Interviewer: The target is an ABC transporter ATP-binding protein from Microbacteriaceae.

Target sequence: MTDGGTHRMILEVQGLGKTMGAVGVLRDVSFTINAGEVVGLVGPNGAGKTTLMRTLAGLYEPSHGSALVLGHAIGTTGARRALSLMPEEPDLYPGLSVVEHVRLIERLSGSPRIESLGPSLLERYGLSDKQDLLPHQLSQGMRRKLALVLALLKGAGLLLLDEPFNGLDAVSVRELRNEVRRLAEEGCGVLLSMHGLTELERIADRAVILHAGRIAHIARLGRDDLEGQPPLEDVYLRVVGALRDDDD

Starting minibinder: MLSKKEIVEDLLMFVYDVMQNFGIKNKEAFSMIIRLQKKADNGKYDLELIEELRKNLIEQLEKKDGGSNPDLEELMEQVDRKFDKALEELR

Predicted structure:
């Protein structure tokens, strides 16, 4: 008698709106993310991608609508503990060593300290022998790995990754792609934004196309392109092109 | 129901997330986070230091835009609401 229930839905967004001043930056956004699913968020600059991620993370209060993260309403402590937002340019505190960062985040997250989680994550990302180093003593790649470790320390079920591939060389892109897939295989839901539509097809299960604060389309992504499933780029250009024509 | 320690930890994580997402690198703010976390570990809830952190964070946000960016104005209102709620629950 296993539990026959599935805890499949990690994120549920229902009619989410956000107005900044007089501008409706998000307009009735609705979608879901299931456990183990990687969802790409794409759209032109100004489409609302970063505002959506910040609103889900509780940095902005929605103007209307709702969202649940593992059953917790966004903006509550429960939701904040259930998600991690890794911004496009994460920073490290220059006065704290690697291990001091880990300890700080463990304390702030309110998670029970699991004896092996911090050490396990440091080992996984090749940081075990660097625990006493300060950020300036780490390579750029190692600083990014530490930022990811800190995001994972919460044990969060939802990862929000804002332009995580920006500025990475090809080897680093492959390493991060593989890590995102591994985290999803372990049960995380992932929402990530990016510009590269071809690379998004290699990593994501679905793409949410955002335009002028609305979801214009949700595309399933996969290897089955033999039966008239067009490349994401073609879908994106068709959808965005039609909306520009209508706006005129 | 959050304990007082958990209320402080949640507030400090929110501040950390704001600093990360808006590029705030102010050393005094980081120092206050660490001091408040250490005090909370010892059962001490320094409301004056929490108010000092709020003021510092608001000042850093105001400096980043010259005072006219609607995104930052909305954030500063959210910051004030989070601090007000935490302080009320800690009293």
């Amino acid at each position: 008698m296993t539990d026959g229930g599935t805890h499949r839905m990690i994120l549920e967004v229902q009619g989410l709106g956000k107005t900044m001043g007089a501008v409706g930056v998000l307009r009735d956004v609705s979608f879901t993310i299931n456990a183990g699913e990687v969802v790409g968020l794409v759209g032109p600059n100004g489409a609302g991608k970063t505002t959506l991620m910040r609103t889900l993370a509780g940095l902005y209060e929605p103007s209307h609508g709702s969202a649940l993260v593992l059953g917790h309403a966004i903006g509550t402590t429960g939701a904040r503990r259930a998600l991690s937002l890794m911004p496009e340019e994460p920073d490290l505190y220059p006065g704290l060593s690697v291990v001091e960062h880990v300890r700080l985040i463990e304390r702030l997250s309110g998670s029970p300290r699991i004896e092996s989680l911090g050490p396990s994550l440091l080992e996984r990302y090749g940081l075990s022998d660097k625990q006493d180093l300060l950020p300036h003593q780490l390579s750029q790649g190692m600083r990014r790995k530490l930022a990811l470790v800190l995001a994972l320390l919460k044990g969060a079920g939802l990862l929000l990754l804002d332009e995580p591939f920006n500025g990475l060389d090809a080897v680093s892109v492959r390493e991060l792609r593989n890590e995102v897939r591994r985290l999803a295989e372990e049960g995380c839901g992932v929402l990530l934004s990016m510009h590269g539509l071809t690379e998004l097809e290699r990593i994501a299960d679905r793409a949410v196309i955002l335009h002028a604060g609305r979801i214009a389309h949700i595309a399933r992504l996969g290897r089955d392109d033999l039966e008239g499933q067009p490349p994401l780029e073609d879908v994106y250009l068709r959808v965005v092109g039609a909306l520009r024509d209508d706006d005129d | 129901m959050l304990s007082k320690k958990e209320i402080v930890e949640d507030l400090l994580m929110f501040v950390y997330d704001v600093m990360q997402n808006f590029g705030i690198k102010n050393k005094e703010a980081f120092s206050m986070i660490i001091r408040l976390q250490k005090k909370a570990d010892n059962g001490k809830y320094d409301l004056e230091l929490i108010e000092e952190l709020r003021k510092n964070l608001i000042e850093q946000l105001e400096k980043k835009d010259g005072g006219s960016n609607p995104d930052l104005e909305e954030l500063m209102e959210q910051v004030d609401r989070k601090f007000d709620k935490a302080l009320e629950e800690l009293r």

Designer: All structures and binding changes here are computed predictions, not measurements.

Interviewer: What does I to K at position 33, in the binder's helix 2, do?

Designer: It is predicted to be harmful, so the starting design remains the running best. Binder I33 rests against target L108, which lysine hardly reaches, and binder Q37 also loses L108. A charged side chain probably suits this greasy spot poorly.

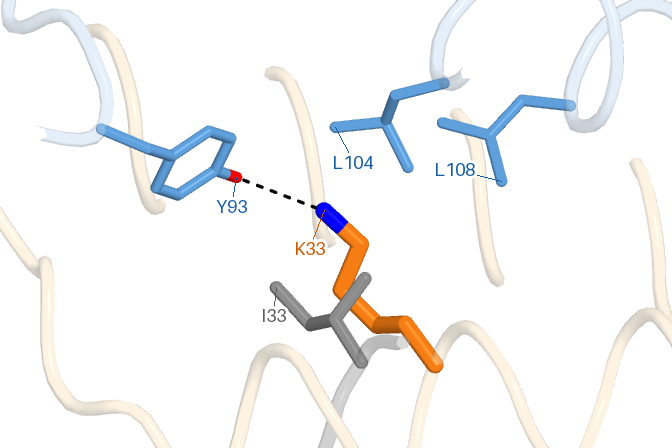
I to K at position 33 beside target Y93, L104 and L108, with the old side chain gray, the new one orange and target residues blue. These views use one predicted model apiece and draw its polar contacts as dashes; only those that persist from model to model count as bonds in the text.

Interviewer: And R to T at position 81, in helix 4?

Designer: That is predicted to be neutral, and is not kept. The binder's arginine forms a salt bridge with target E61, while the shorter threonine makes no lasting contact. That charge pair appears dispensable.

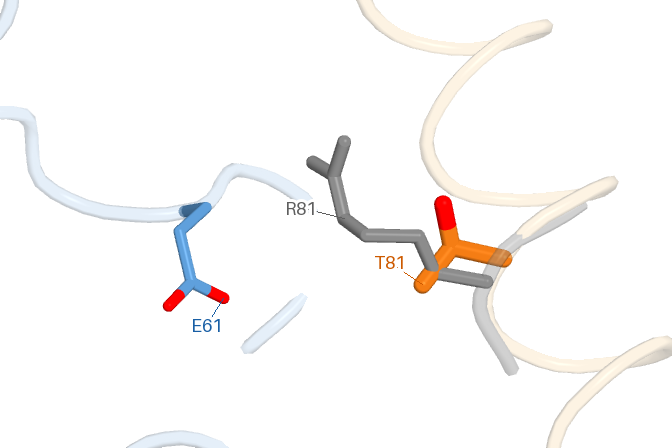
R to T at position 81, with target E61.

Interviewer: What about Q to N at position 20 and F to V at position 22, in helix 1, with F to W at position 30 in helix 2?

Designer: Together they are predicted to be harmless, and the running best stands. Asparagine keeps the hydrogen bond to target D91's backbone and meets target P87. Valine largely gives up phenylalanine's contacts with target R54 and Y60, while tryptophan retains target Y93 and adds L104. Gains may offset losses.

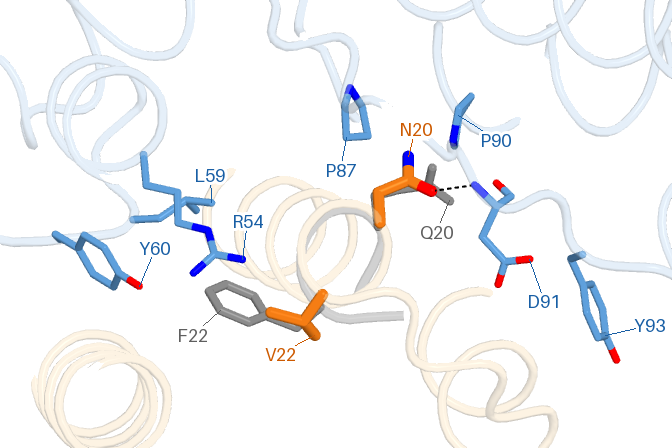
Q to N at position 20 and F to V at position 22, near target R54, Y60, P87 and D91.

Interviewer: How does Q to I at position 20 fare alone?

Designer: It is predicted to be neutral and is set aside. Isoleucine still lies against target D91, and their backbones share a hydrogen bond, so a polar side chain seems unnecessary here.

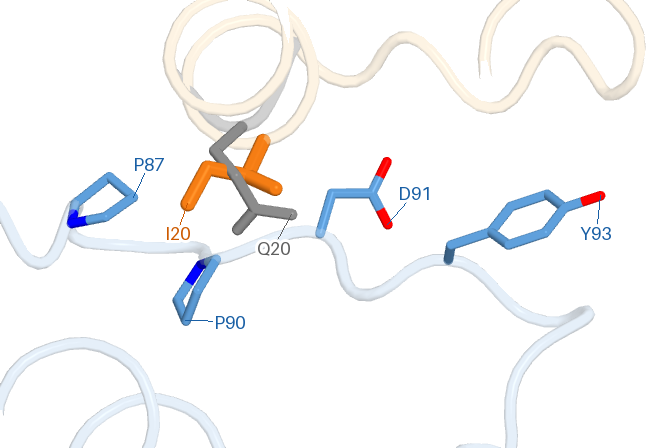
Q to I at position 20, with target P87, P90, D91 and Y93.

Interviewer: And D to M at position 17, also in helix 1?

Designer: This mutation is predicted to be beneficial, and the design becomes the running best. Aspartate only grazes target L59, R80 and K154, whereas methionine settles against A57 and R80. Binder F14 also gains target R80, and binder D71 gains target M20. A longer, flexible, nonpolar chain plausibly fills space along the arginine's hydrocarbon stem.

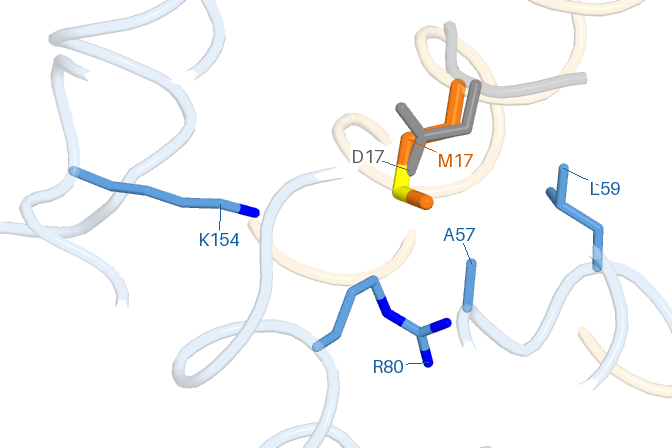
D to M at position 17, among target A57, L59, R80 and K154.

Interviewer: With M17 in place, what does E to R at position 6, early in helix 1, do?

Designer: It is predicted to be deleterious, so glutamate stays. A salt bridge with target R81 gives way to two neighboring positive charges. Binder M13 and F14 also lose target R80, and binder E74 loses target Y60, suggesting that repulsion disturbs the wider fit.

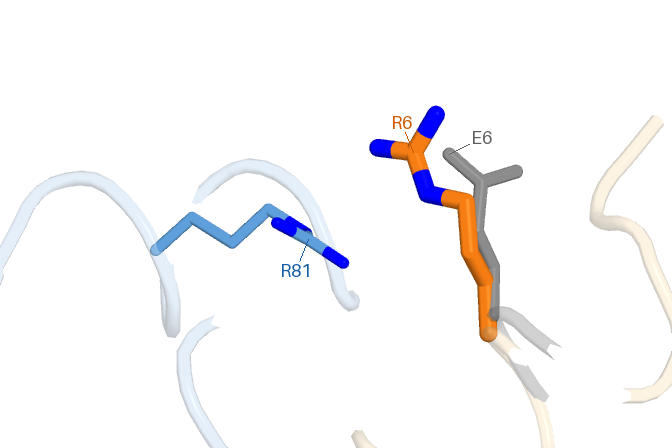
E to R at position 6, with target R81.

Interviewer: What about Q to L at position 37, in helix 2?

Designer: That is predicted to be harmless, but is not adopted. Both side chains lie against target R107 and L108, so the amide seems optional. Elsewhere, binder L12 loses target L108 and binder D71 loses target M20, without evident cost.

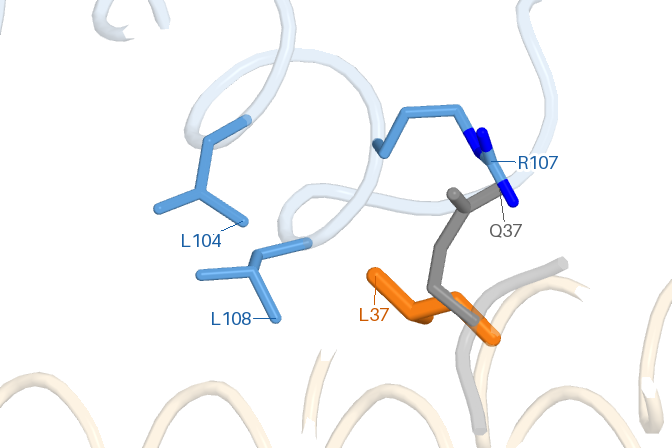
Q to L at position 37, beside target L104, R107 and L108.

Interviewer: Suppose a design combines L to I at position 2 in the opening loop, L to Q at position 12 in helix 1, and E to K at position 74 in helix 4?

Designer: It is predicted to be very harmful and is dropped. Positions 2 and 12 still touch target T77 and L108, respectively. Binder E74 has a salt bridge with target K18 and contacts with M20 and Y60, but lysine merely brushes target T19. Repulsion from K18 could contribute, as could polar glutamine against L108; their effects are not separated.

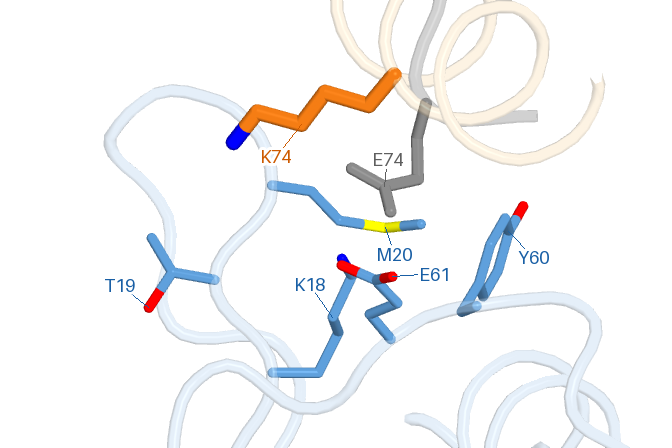
E to K at position 74, near target K18, T19, M20 and Y60.

Interviewer: How about L to I at position 12, Q to E at position 20 and F to S at position 22?

Designer: This set is predicted to be strongly deleterious, leaving the running best unchanged. Isoleucine keeps target L108. Glutamate trades the hydrogen bond to target D91 for contact with P87, and serine loses target R54 and Y60. Binder E6 also loses its salt bridge. Removing nonpolar bulk at 22 or putting an acid near D91 may be responsible.

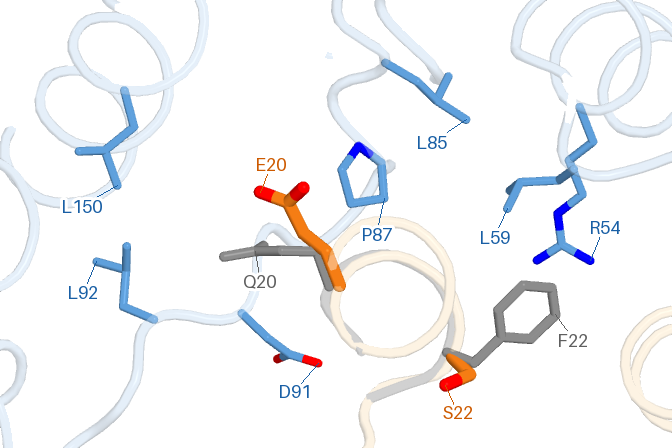
Q to E at position 20 and F to S at position 22, near target R54, L59, P87 and D91.

Interviewer: What does E to Q at position 9, in helix 1, bring?

Designer: It is predicted to be neutral and is not retained. Glutamate skims target R107, L108 and G110. Glutamine's amide can donate a hydrogen bond and makes one to R107's backbone, apparently to little advantage.

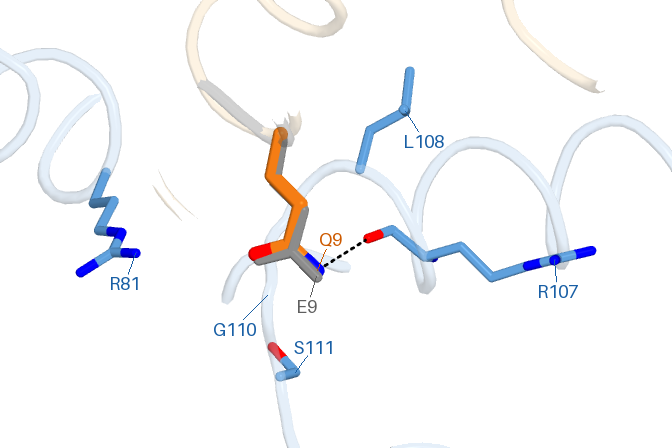
E to Q at position 9, beside target R107, L108 and G110.

Interviewer: And E to R at position 9, with D to T at position 41 in helix 2 and E to I at position 74?

Designer: The combination is predicted to be harmless, though none of it carries forward. Arginine reaches target G110, threonine loses the salt bridge to target R107, and isoleucine keeps only target M20, giving up the bridge to K18. Either both bridges matter little, or new contacts, such as binder Q78 against target Y60 and E61, compensate.

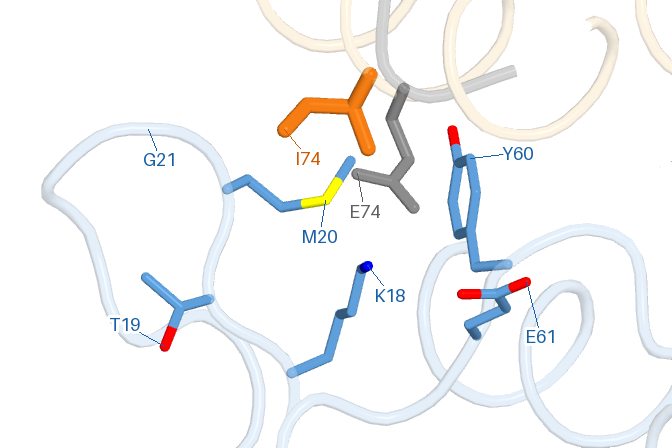
E to I at position 74, near target K18, M20 and Y60.

Interviewer: What about K to M at position 25, in the loop after helix 1?

Designer: That mutation is predicted to be neutral, so lysine stays. Lysine touches target P94 and forms a salt bridge with D91. Methionine instead lies along target D91, L92 and Y93, with its backbone hydrogen-bonded to D91. This looks like an even exchange of charge pairing for surface contact.

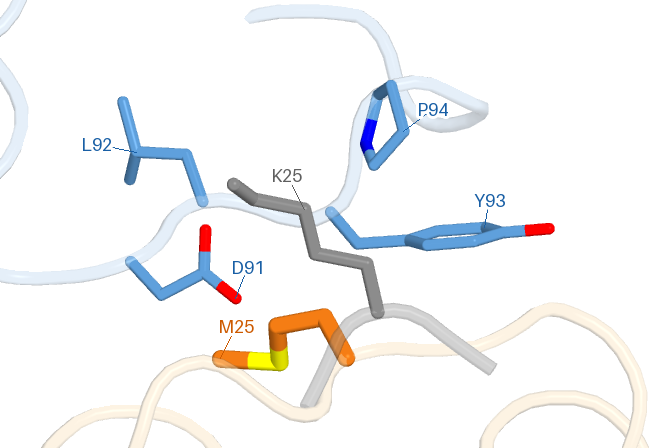
K to M at position 25, with target D91, L92, Y93 and P94.

Interviewer: And E to G at position 74 by itself?

Designer: It is predicted to be harmless, without displacing the running best. Glycine has no persistent target contact, though binder Q78 gains a hydrogen bond to target E61's backbone. Losing glutamate's contacts therefore seems insufficient to explain the large setback in the design carrying K74.

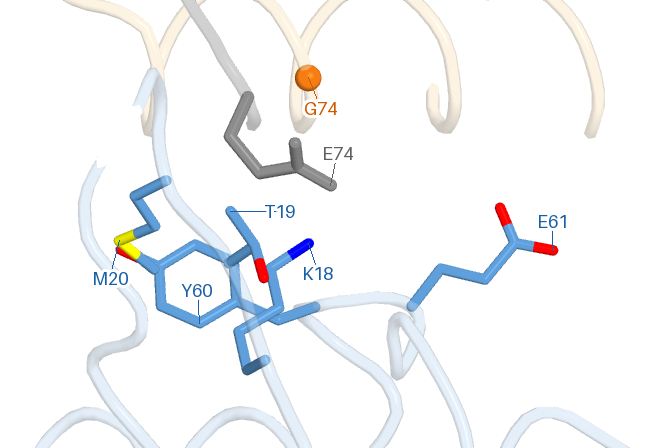
E to G at position 74, near target K18, M20, Y60 and E61.

Interviewer: How does D to N at position 71, in helix 4, turn out?

Designer: This too is predicted to be neutral and is left behind. The two similarly sized residues both touch target M20, so the charge appears unimportant. Binder E74 loses target Y60 with no clear consequence.

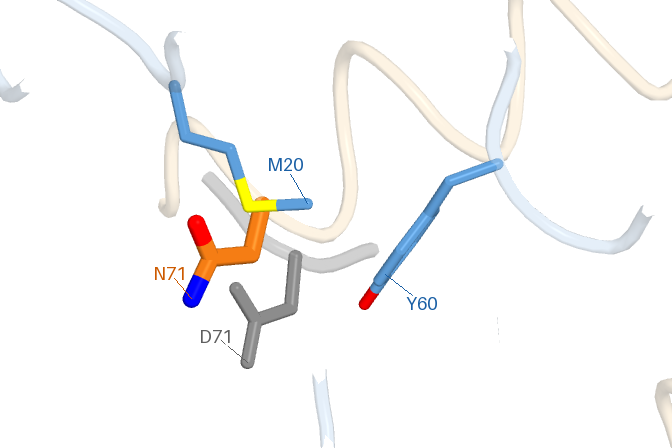
D to N at position 71, with target M20 and Y60.

Interviewer: What happens with Q to R at position 20, N to I at position 21 and F to D at position 22?

Designer: The design is predicted to be highly deleterious and is discarded. Arginine meets target P87 and Y93 but loses the bond to D91. Isoleucine keeps target L59 while exchanging P87 for R54 and L85. Aspartate replaces the ring's contacts on target R54 and Y60 with a salt bridge to R54. Again, a charge at 20 and a small polar residue at 22 accompany a large loss, but no mutation is isolated.

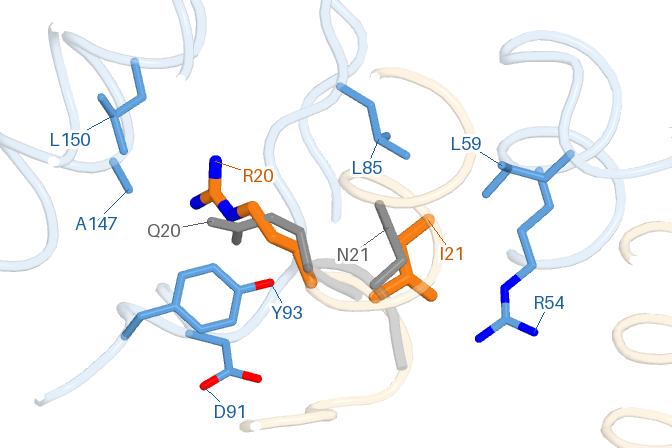
Q to R at position 20 and N to I at position 21, among target R54, L59, L85, D91 and Y93.

Interviewer: And D to A at position 71, E to H at position 74 and L to A at position 75, all in helix 4?

Designer: These are predicted to be helpful together and join the running best. Histidine keeps target K18, M20 and Y60, with a hydrogen bond to K18 replacing the salt bridge. Binder A71 touches target M20 less than aspartate does, and position 75 only grazes target L59 and Y60 either way. Binder Q78 gains target L59 and E61, and binder R81 adds packing against E61. Small, helix-favoring alanines may let the helix seat better, but the credit belongs to the set.

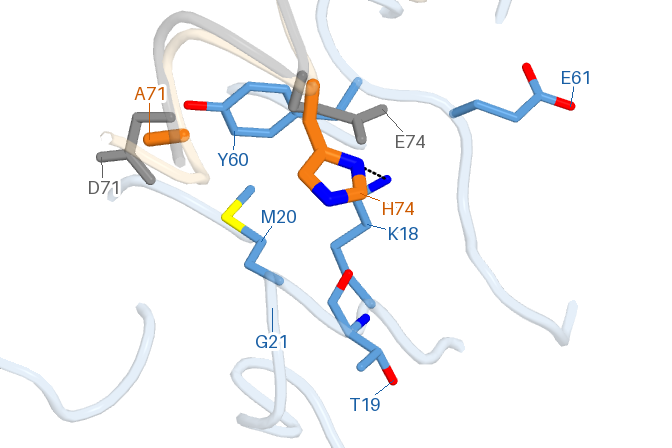
E to H at position 74 and D to A at position 71, near target K18, M20, Y60 and E61.

Interviewer: Which design is best overall?

Designer: That one, carrying M17, A71, H74 and A75. It is predicted to bind better than the start, with a confidently modelled interface.

Final sequence: MLSKKEIVEDLLMFVYMVMQNFGIKNKEAFSMIIRLQKKADNGKYDLELIEELRKNLIEQLEKKDGGSNPALEHAMEQVDRKFDKALEELR

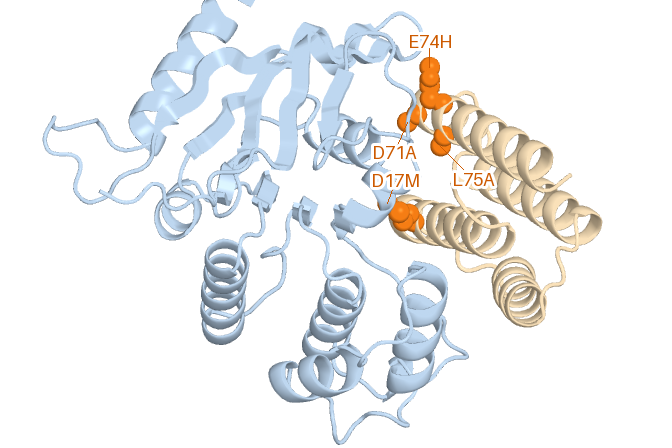
The final complex, with the target pale blue, the binder pale orange and side chains that differ from the start as orange spheres.

Interviewer: What does this target want from a binder?

Designer: The predictions favor nonpolar packing supported by selected polar contacts. Single mutations give the clearest evidence: methionine at binder position 17 against target R80, a hydrophobic residue at 33 against target L108, and an acid at 6 facing target R81. In helix 4, they favor histidine at 74, over target K18, M20 and Y60, together with alanines at 71 and 75.

Binder D10, M13, F14 and Y16 also carry the modelled interface, the acid pairing with target R80 and the others providing bulk, although none is varied. The salt bridges from binder positions 25, 74 and 81 appear replaceable.

The predictions argue against arginine at 6 and lysine at 33. Less certainly, because the evidence comes from combined mutations, they favor keeping 20 uncharged and 22 nonpolar, and avoiding glutamine at 12 together with lysine at 74.